The binder covers a surface of an NlpC/P60 domain-containing protein from Oceanospirillaceae where a short helix, with an exposed aromatic ring, lies beside strands and loops bearing arginines and lysines.

Target sequence: MKKRYVCPRVCGVLLTLTVTLSACSNMVSVEQALGPSQAPAQPLTRAGQQQLDDVKATIYRQYRQWQGTGYAYGGIGKNGLDCSGLVYITYRDELGVSMPRTTAQQRFAGSPVRRDQLRAGDLVFFKTSYKSRHVGIYIEDKKFLHVSTSKGVMISRLDDYYWKDRFTQARRVIR

Starting design, a 74-residue helical minibinder: QQEVEYIARMAVREFEAMDRRGEASADRLYDYYEDTADDFDRSEQREFYRLFRSYLENNPDLRSYAAIFDRFAQ

Backbone model:
């Protein structure tokens, strides 16, 4: 059974300017599918939009400064950098936030974020092998900044065939 | 070992937050635990199990989950 159609007809509070919508009580059922604790997406304030623009610009600047830096386990510098190290130095140096050092610790930072609610600065996590997790910093348009073990600091896409099935969770540290 | 303890503590804190939001359940407890446990080798998994279970038991709001979690014992 691929589709369940529930069309209860209830005249409700939807009698505003368009009386003809009284038969749309089933839209309440759609709202209920989002759950009582979930509100519709809130529009960003002007300050919030400016903050996101600033974070995005910061991440692109970080990419320009660090591209070509190779992967090194435990690294936080130009001699080598690991994936959580990039998160650590970016948040410390550019955003003024002290992050935990390891990928395992970072995946509990901030608040959980749904994949369809990602925005600039969110941490994106992947399971790249049985005992290996990877982290990057979301930018925009399904793009994220990270440190590839083979290519160093680079931008990749969440919808790329390698990454799309490896995504596990996201965390929002910047409000 | 220090990392295992940190992760167990944070995982239970996250589960507590899920519970306060009405998003926790017995089914989600096991899946949630296993997703994190899979990161560890066998000795680390045994330690993570003990700590995770202990942190559930010692949290009054989550203690009922500790009994459910014991049913995961192999």
């Amino acid at each position: 059974m691929k589709k369940r159609y529930v069309c209860p007809r209830v005249c409700g509070v939807l009698l505003t300017l368009t009386v003809t919508l009284s038969a749309c009580s089933n839209m309440v059922s759609v709202e209920q599918a989002l759950g009582p604790s979930q509100a519709p997406a809130q529009p960003l304030t002007r300050a919030g939009q400016q903050q996101l623009d600033d974070v995005k610009a910061t991440i692109y600047r970080q990419y320009r400064q660090w591209q070509g830096t190779g992967y090194a386990y435990g690294g936080i510098g130009k001699n080598g950098l690991d994936c959580s190290g990039l998160v650590y130095i970016t948040y410390r140096d550019e955003l003024g936030v002290s992050m935990p050092r390891t990928t395992a610790q970072q995946r509990f930072a901030g608040s959980p974020v749904r994949r369809d609610q990602l925005r600039a600065g969110d941490l994106v996590f992947f399971k790249t092998s049985y005992k290996s997790r990877h982290v990057g910093i979301y930018i925009e348009d399904k793009k994220f900044l990270h440190v590839s073990t083979s290519k160093g600091v680079m931008i990749s896409r969440l919808d790329d065939y390698y990454w799309k099935d490896r995504f596990t969770q996201a965390r929002r540290v910047i409000r | 070992q220090q990392e295992v303890e940190y992760i167990a503590r944070m995982a239970v804190r996250e589960f507590e937050a899920m519970d306060r939001r009405g998003e926790a359940s017995a089914d989600r407890l096991y899946d949630y635990y296993e997703d994190t446990a899979d990161d560890f080798d066998r000795s680390e998994q045994r330690e993570f199990y003990r700590l995770f279970r202990s942190y559930l038991e010692n949290n009054p709001d989550l203690r009922s989950y500790a009994a459910i979690f014991d049913r995961f014992a192999q």

The binder's first helix lies against the target's A104, Q105 and F108, while its second faces the target's R107, K127 and R133. All structures and binding outcomes here come from prediction, and none has been measured in an experiment.

## Step 1: Position 10

The binder's M10, in the first helix, rests against the target's F108. What does M10->T do? The replacement is predicted to be harmful, and the model finds no reliable pose. Threonine is short, polar and poorly suited to helices, so it probably covers the ring less well.

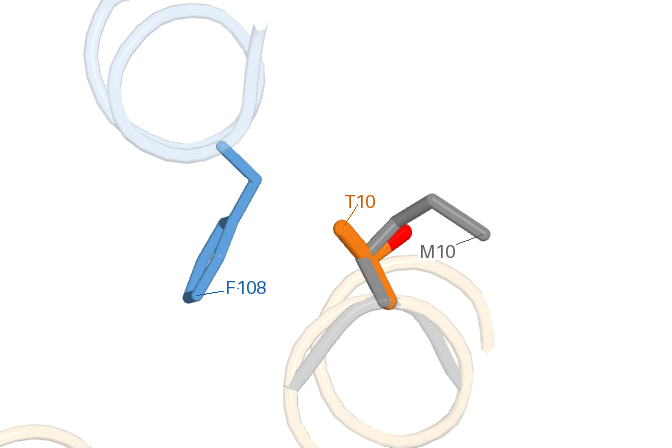
M10->T beside the target's F108, with the old side chain gray, the new one orange and target residues blue. Here and below, any dashes link polar atoms that lie close in one sampled model; the discussion ignores those that don't recur across predictions.

## Step 2: Positions 10, 38 and 40

The starting design remains the running best. Its M10 touches the target's F108, its D38 pairs with K127, and its loop residue F40 makes a backbone hydrogen bond to K131. How does M10->V + D38->Y + F40->Y fare? The combination is predicted to be deleterious, with an uncertain placement. Shorter reach at 10 or lost charge at 38 could matter, but the effects cannot be separated.

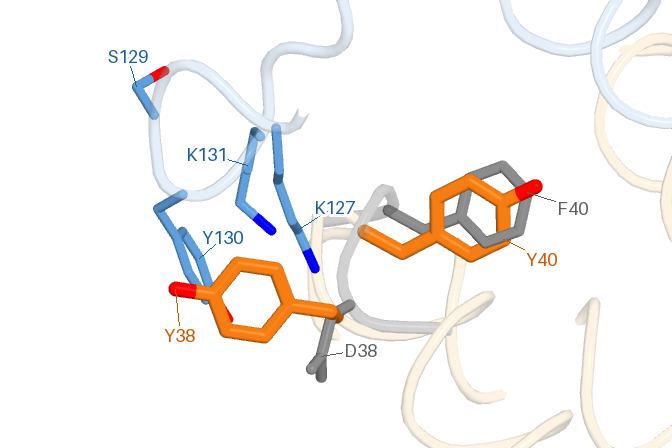
D38->Y + F40->Y near the target's K127, Y130 and K131.

## Step 3: Position 69

Does F69->L matter, when this residue of the binder's fourth helix has no steady target contact? It is predicted to be harmful, leaving no dependable pose. Contacts do not explain this, though the ring may support the binder's own fold.

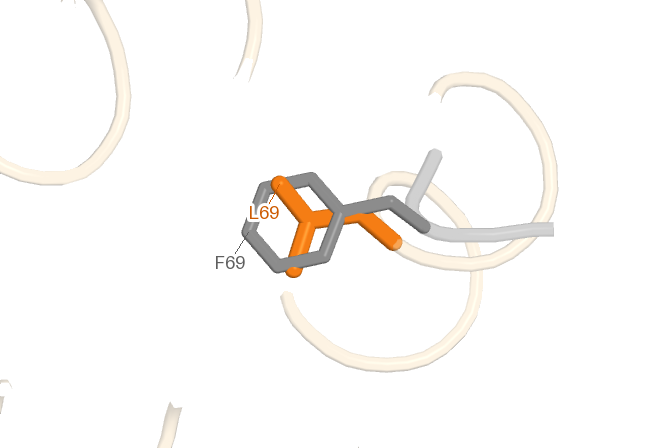
F69->L, with no target residue near enough to draw.

## Step 4: Position 39

In the binder's second helix, D39 lies against the target's R133 and forms a salt bridge with it. What follows from D39->K? Reversing the charge is predicted to be deleterious, and the binder cannot be placed reliably. Lysine would likely be repelled by the arginine that attracted aspartate.

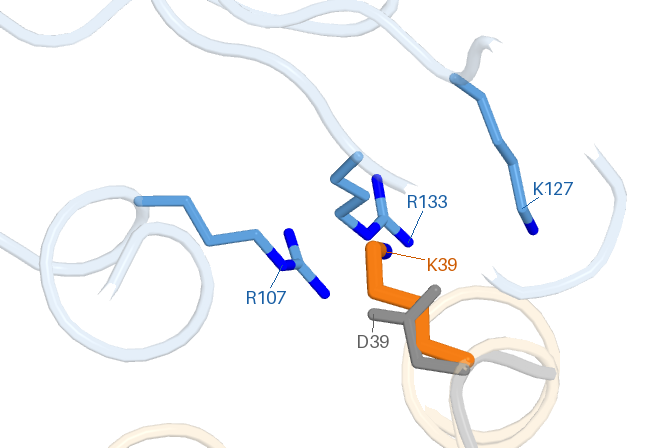
D39->K near the target's R107, K127 and R133.

## Step 5: Position 14

The binder's E14 both touches the target's F108 and pairs with R171. How does E14->Y compare? Tyrosine is predicted to be harmful, and no clear pose emerges. Its ring might meet F108, but it cannot supply the salt bridge, which is probably the costly loss.

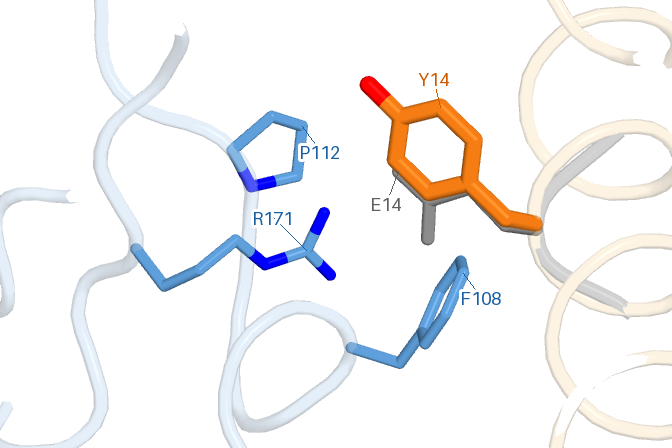
E14->Y with the target's F108, P112 and R171.

## Step 6: Position 7

What about I7->E, where the binder's isoleucine nestles against the target's A104, Q105 and F108? This replacement is predicted to be deleterious, with the docking left in doubt. Burying a carboxylate against a largely nonpolar patch is likely expensive, even on a target rich in positive charges.

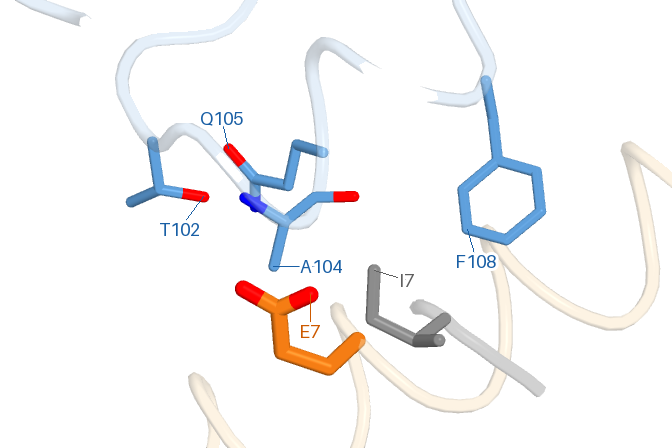
I7->E facing the target's A104, Q105 and F108.

## Step 7: Position 6

Next door, the binder's Y6 leans on the target's Q105. What does Y6->K bring? It is predicted to be neutral, so the starting design stays. Lysine only grazes Q105 and the pose shifts: the binder's E3 gains a hydrogen bond to T102 and its M10 reaches Q105, while its I7 leaves F108. Gains and losses seem to cancel.

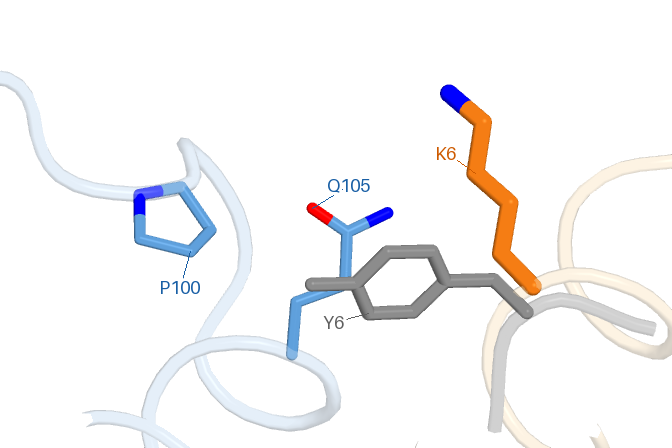
Y6->K near the target's P100 and Q105.

## Step 8: Position 36

The binder's T36, in the second helix, hydrogen bonds to the target's R107. What happens with T36->W? Tryptophan is predicted to be harmful, and no trustworthy pose results. It removes the hydroxyl and probably crowds a tight space.

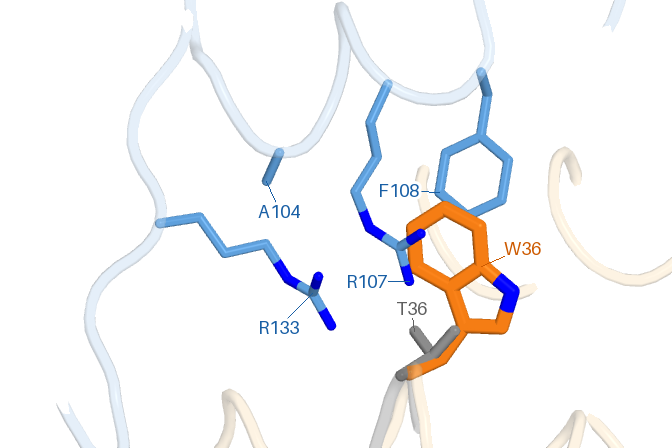
T36->W among the target's A104, R107, F108 and R133.

## Step 9: Position 6

The binder still has Y6 against the target's Q105, so what would Y6->I do? It is predicted to be beneficial and becomes the running best. The pose shifts, with the same gains and loss elsewhere as for lysine, but isoleucine stays against Q105, and the binder's E3 hydrogen bonds to Q105 as well as T102. A compact nonpolar side chain may allow this seating without giving up its own contact.

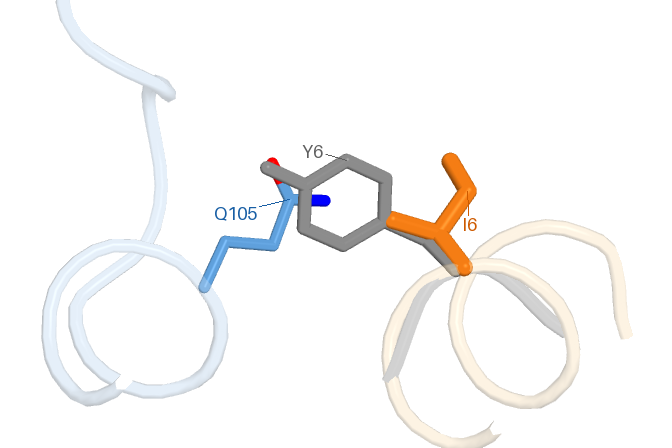
Y6->I beside the target's Q105.

## Step 10: Positions 18 and 35

The binder's M18 has no lasting target contact, whereas its D35 forms salt bridges with the target's R107 and R133 and a backbone hydrogen bond to R133. What comes of M18->L + D35->Q? The pair is predicted to be severely harmful, with no reliable pose. Neutralizing the acid between the arginines is the likelier cause, although neither replacement is tested alone.

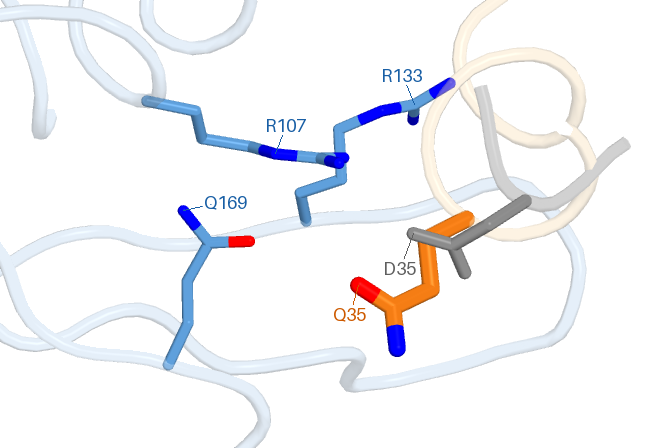
D35->Q near the target's R107 and R133.

## Step 11: Positions 14, 31 and 38

The binder's E14 meets the target's F108 and R171, its D31 has no steady partner, and its D38 now just brushes Y130 and K131. How does E14->K + D31->A + D38->I turn out? The set is predicted to be strongly deleterious, and the placement becomes uncertain. Removing acids and putting lysine by R171 plausibly works against this positive surface, though no single replacement can be blamed.

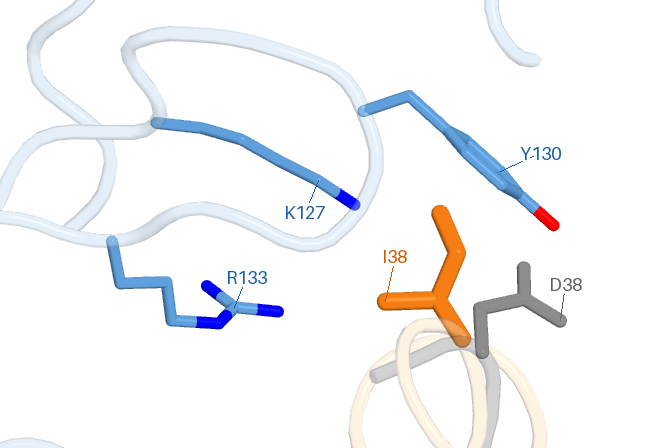
D38->I near the target's K127, Y130 and R133.

## Step 12: Position 34

E34, in the binder's second helix, holds no steady contact with the target. What is the effect of E34->I? It is predicted to be harmful, without a dependable pose. No lost contact accounts for this; reduced negative charge or a less stable helix might.

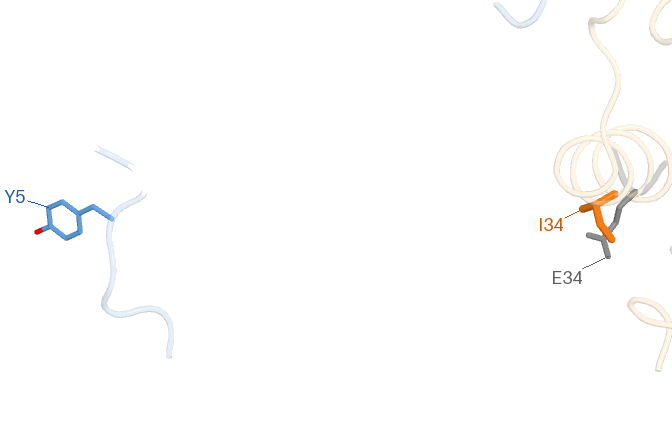
E34->I with the target's Y5.

## Step 13: Position 7

In the running best, the binder's I7 touches the target's A104 and Q105. What does trimming a methyl group with I7->V do? The replacement is predicted to be helpful and is carried forward. Valine keeps only A104, but the pose shifts so that the binder's E3 rests on T102 and its T36 on F108. A smaller side chain that is still nonpolar apparently lets the neighbors settle closer.

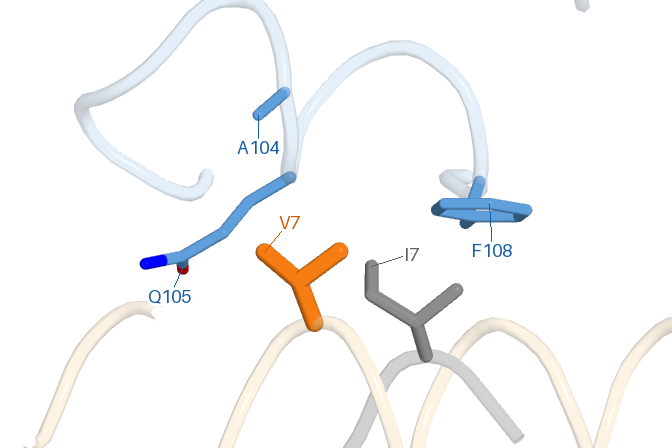
I7->V facing the target's A104, Q105 and F108.

## Step 14: Positions 10, 60 and 71

The binder's M10 now lies against the target's Q105 and F108, while its P60, in a loop, and R71, in the fourth helix, have no steady partners. What results from M10->L + P60->G + R71->Q? Together they are predicted to be beneficial, giving a new running best. The pose shifts, leucine keeps methionine's partners, and the other two still make no steady contact. Leucine suits helices and reaches farther than threonine or valine, but the credit cannot be assigned to it alone.

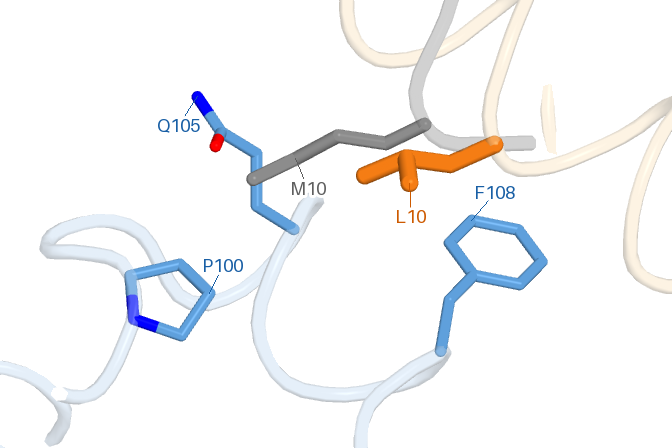
M10->L near the target's Q105 and F108.

## Step 15: Position 7

With L10 in place, the binder's V7 touches the target's A104. What does V7->I do in this setting? Restoring isoleucine is predicted to be deleterious, so valine stays. Position 7 regains Q105 and the binder's D39 settles against R133, but the shifted pose loses the packing of E3 on T102 and T36 on F108. This mirrors step 13 and suggests that the extra methyl props the surfaces apart.

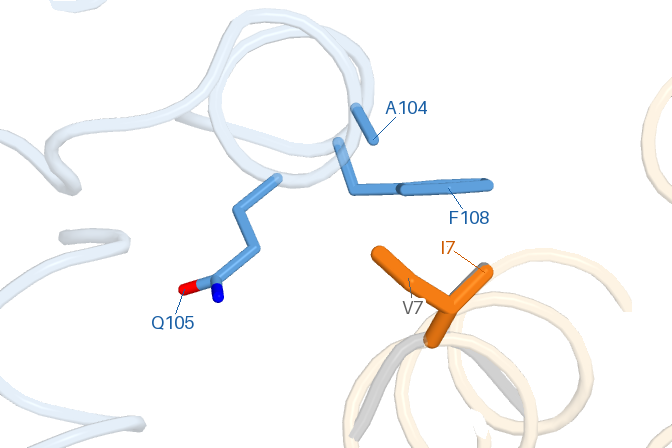
V7->I beside the target's A104, Q105 and F108.

## Step 16: Position 38

The binder's D38 currently only skims the target's K127 and K131. What does the longer acid of D38->E change? It is predicted to be harmless but no gain, and is not kept. Glutamate forms a salt bridge with K127 and lies against Y130, while the pose shifts and the binder's D39 rests on R133. An exposed ion pair may barely repay the cost of fixing a flexible side chain.

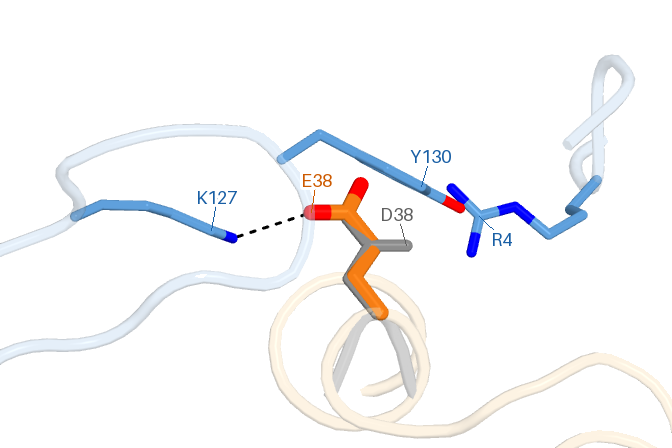
D38->E near the target's K127 and Y130.

## Step 17: Positions 38 and 45

The binder's D38 still skims the target's K127 and K131, and its Q45, in the third helix, grazes K131. How does D38->S + Q45->E fare? The pair is predicted to be helpful and becomes the running best. Serine hydrogen bonds to K127 and touches Y130, glutamate forms a salt bridge with K131, and the shifted pose brings the binder's D39 against A104. The negative charge may be better placed at 45, though either replacement could drive the gain.

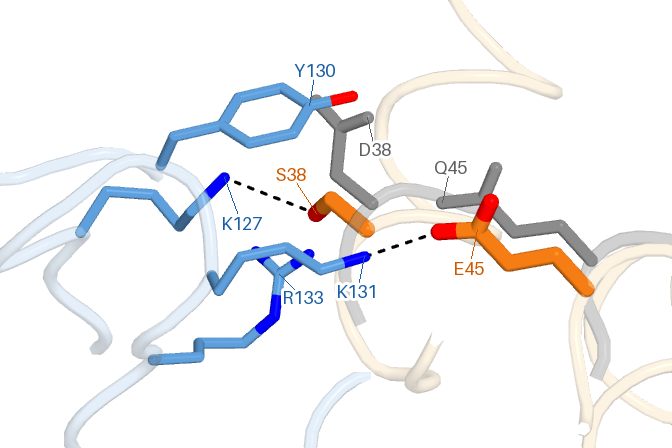
D38->S + Q45->E with the target's K127, Y130 and K131.

## What this target wants

The best design overall carries Y6->I + I7->V + M10->L + D38->S + Q45->E + P60->G + R71->Q. It is predicted to bind far better than the start, and its interface is modelled with confidence.

Final sequence: QQEVEIVARLAVREFEAMDRRGEASADRLYDYYEDTASDFDRSEEREFYRLFRSYLENNGDLRSYAAIFDQFAQ

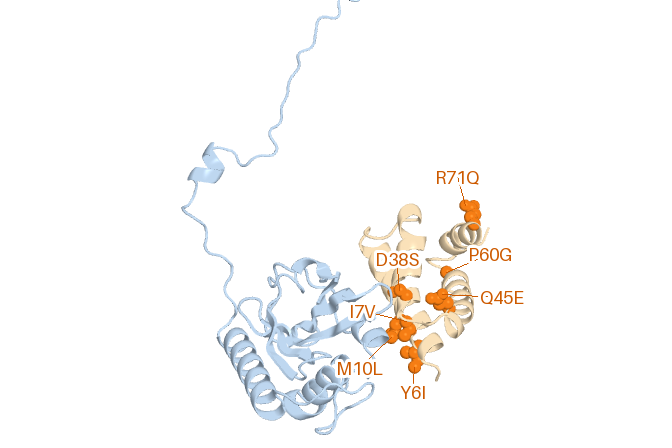
The final complex, with the target pale blue, the binder pale orange and the side chains that differ from the start as orange spheres.

On the binder's first helix, the predictions favor compact nonpolar side chains: I6 against the target's Q105, V7 against A104, L10 across Q105 and F108, and A11 against F108. The binder's E3 adds hydrogen bonds to T102 and Q105.

Around that patch, they favor acids facing the target's basic residues: E14 with R171, D35 with R107, K127 and R133, D39 with R133, and E45 with K131. Small hydroxyl side chains fit between them, T36 by R107 and S38 by K127, while the backbone of the binder's F40 bonds to K131. Support for D35, S38 and E45 comes from combined replacements.

The predictions argue against charge or extra bulk at binder position 7, threonine at 10, a large ring at 36, and losing the acids at 14, 35 or 39. They also caution against treating residues without target contacts, such as the binder's E34 and F69, as free to change.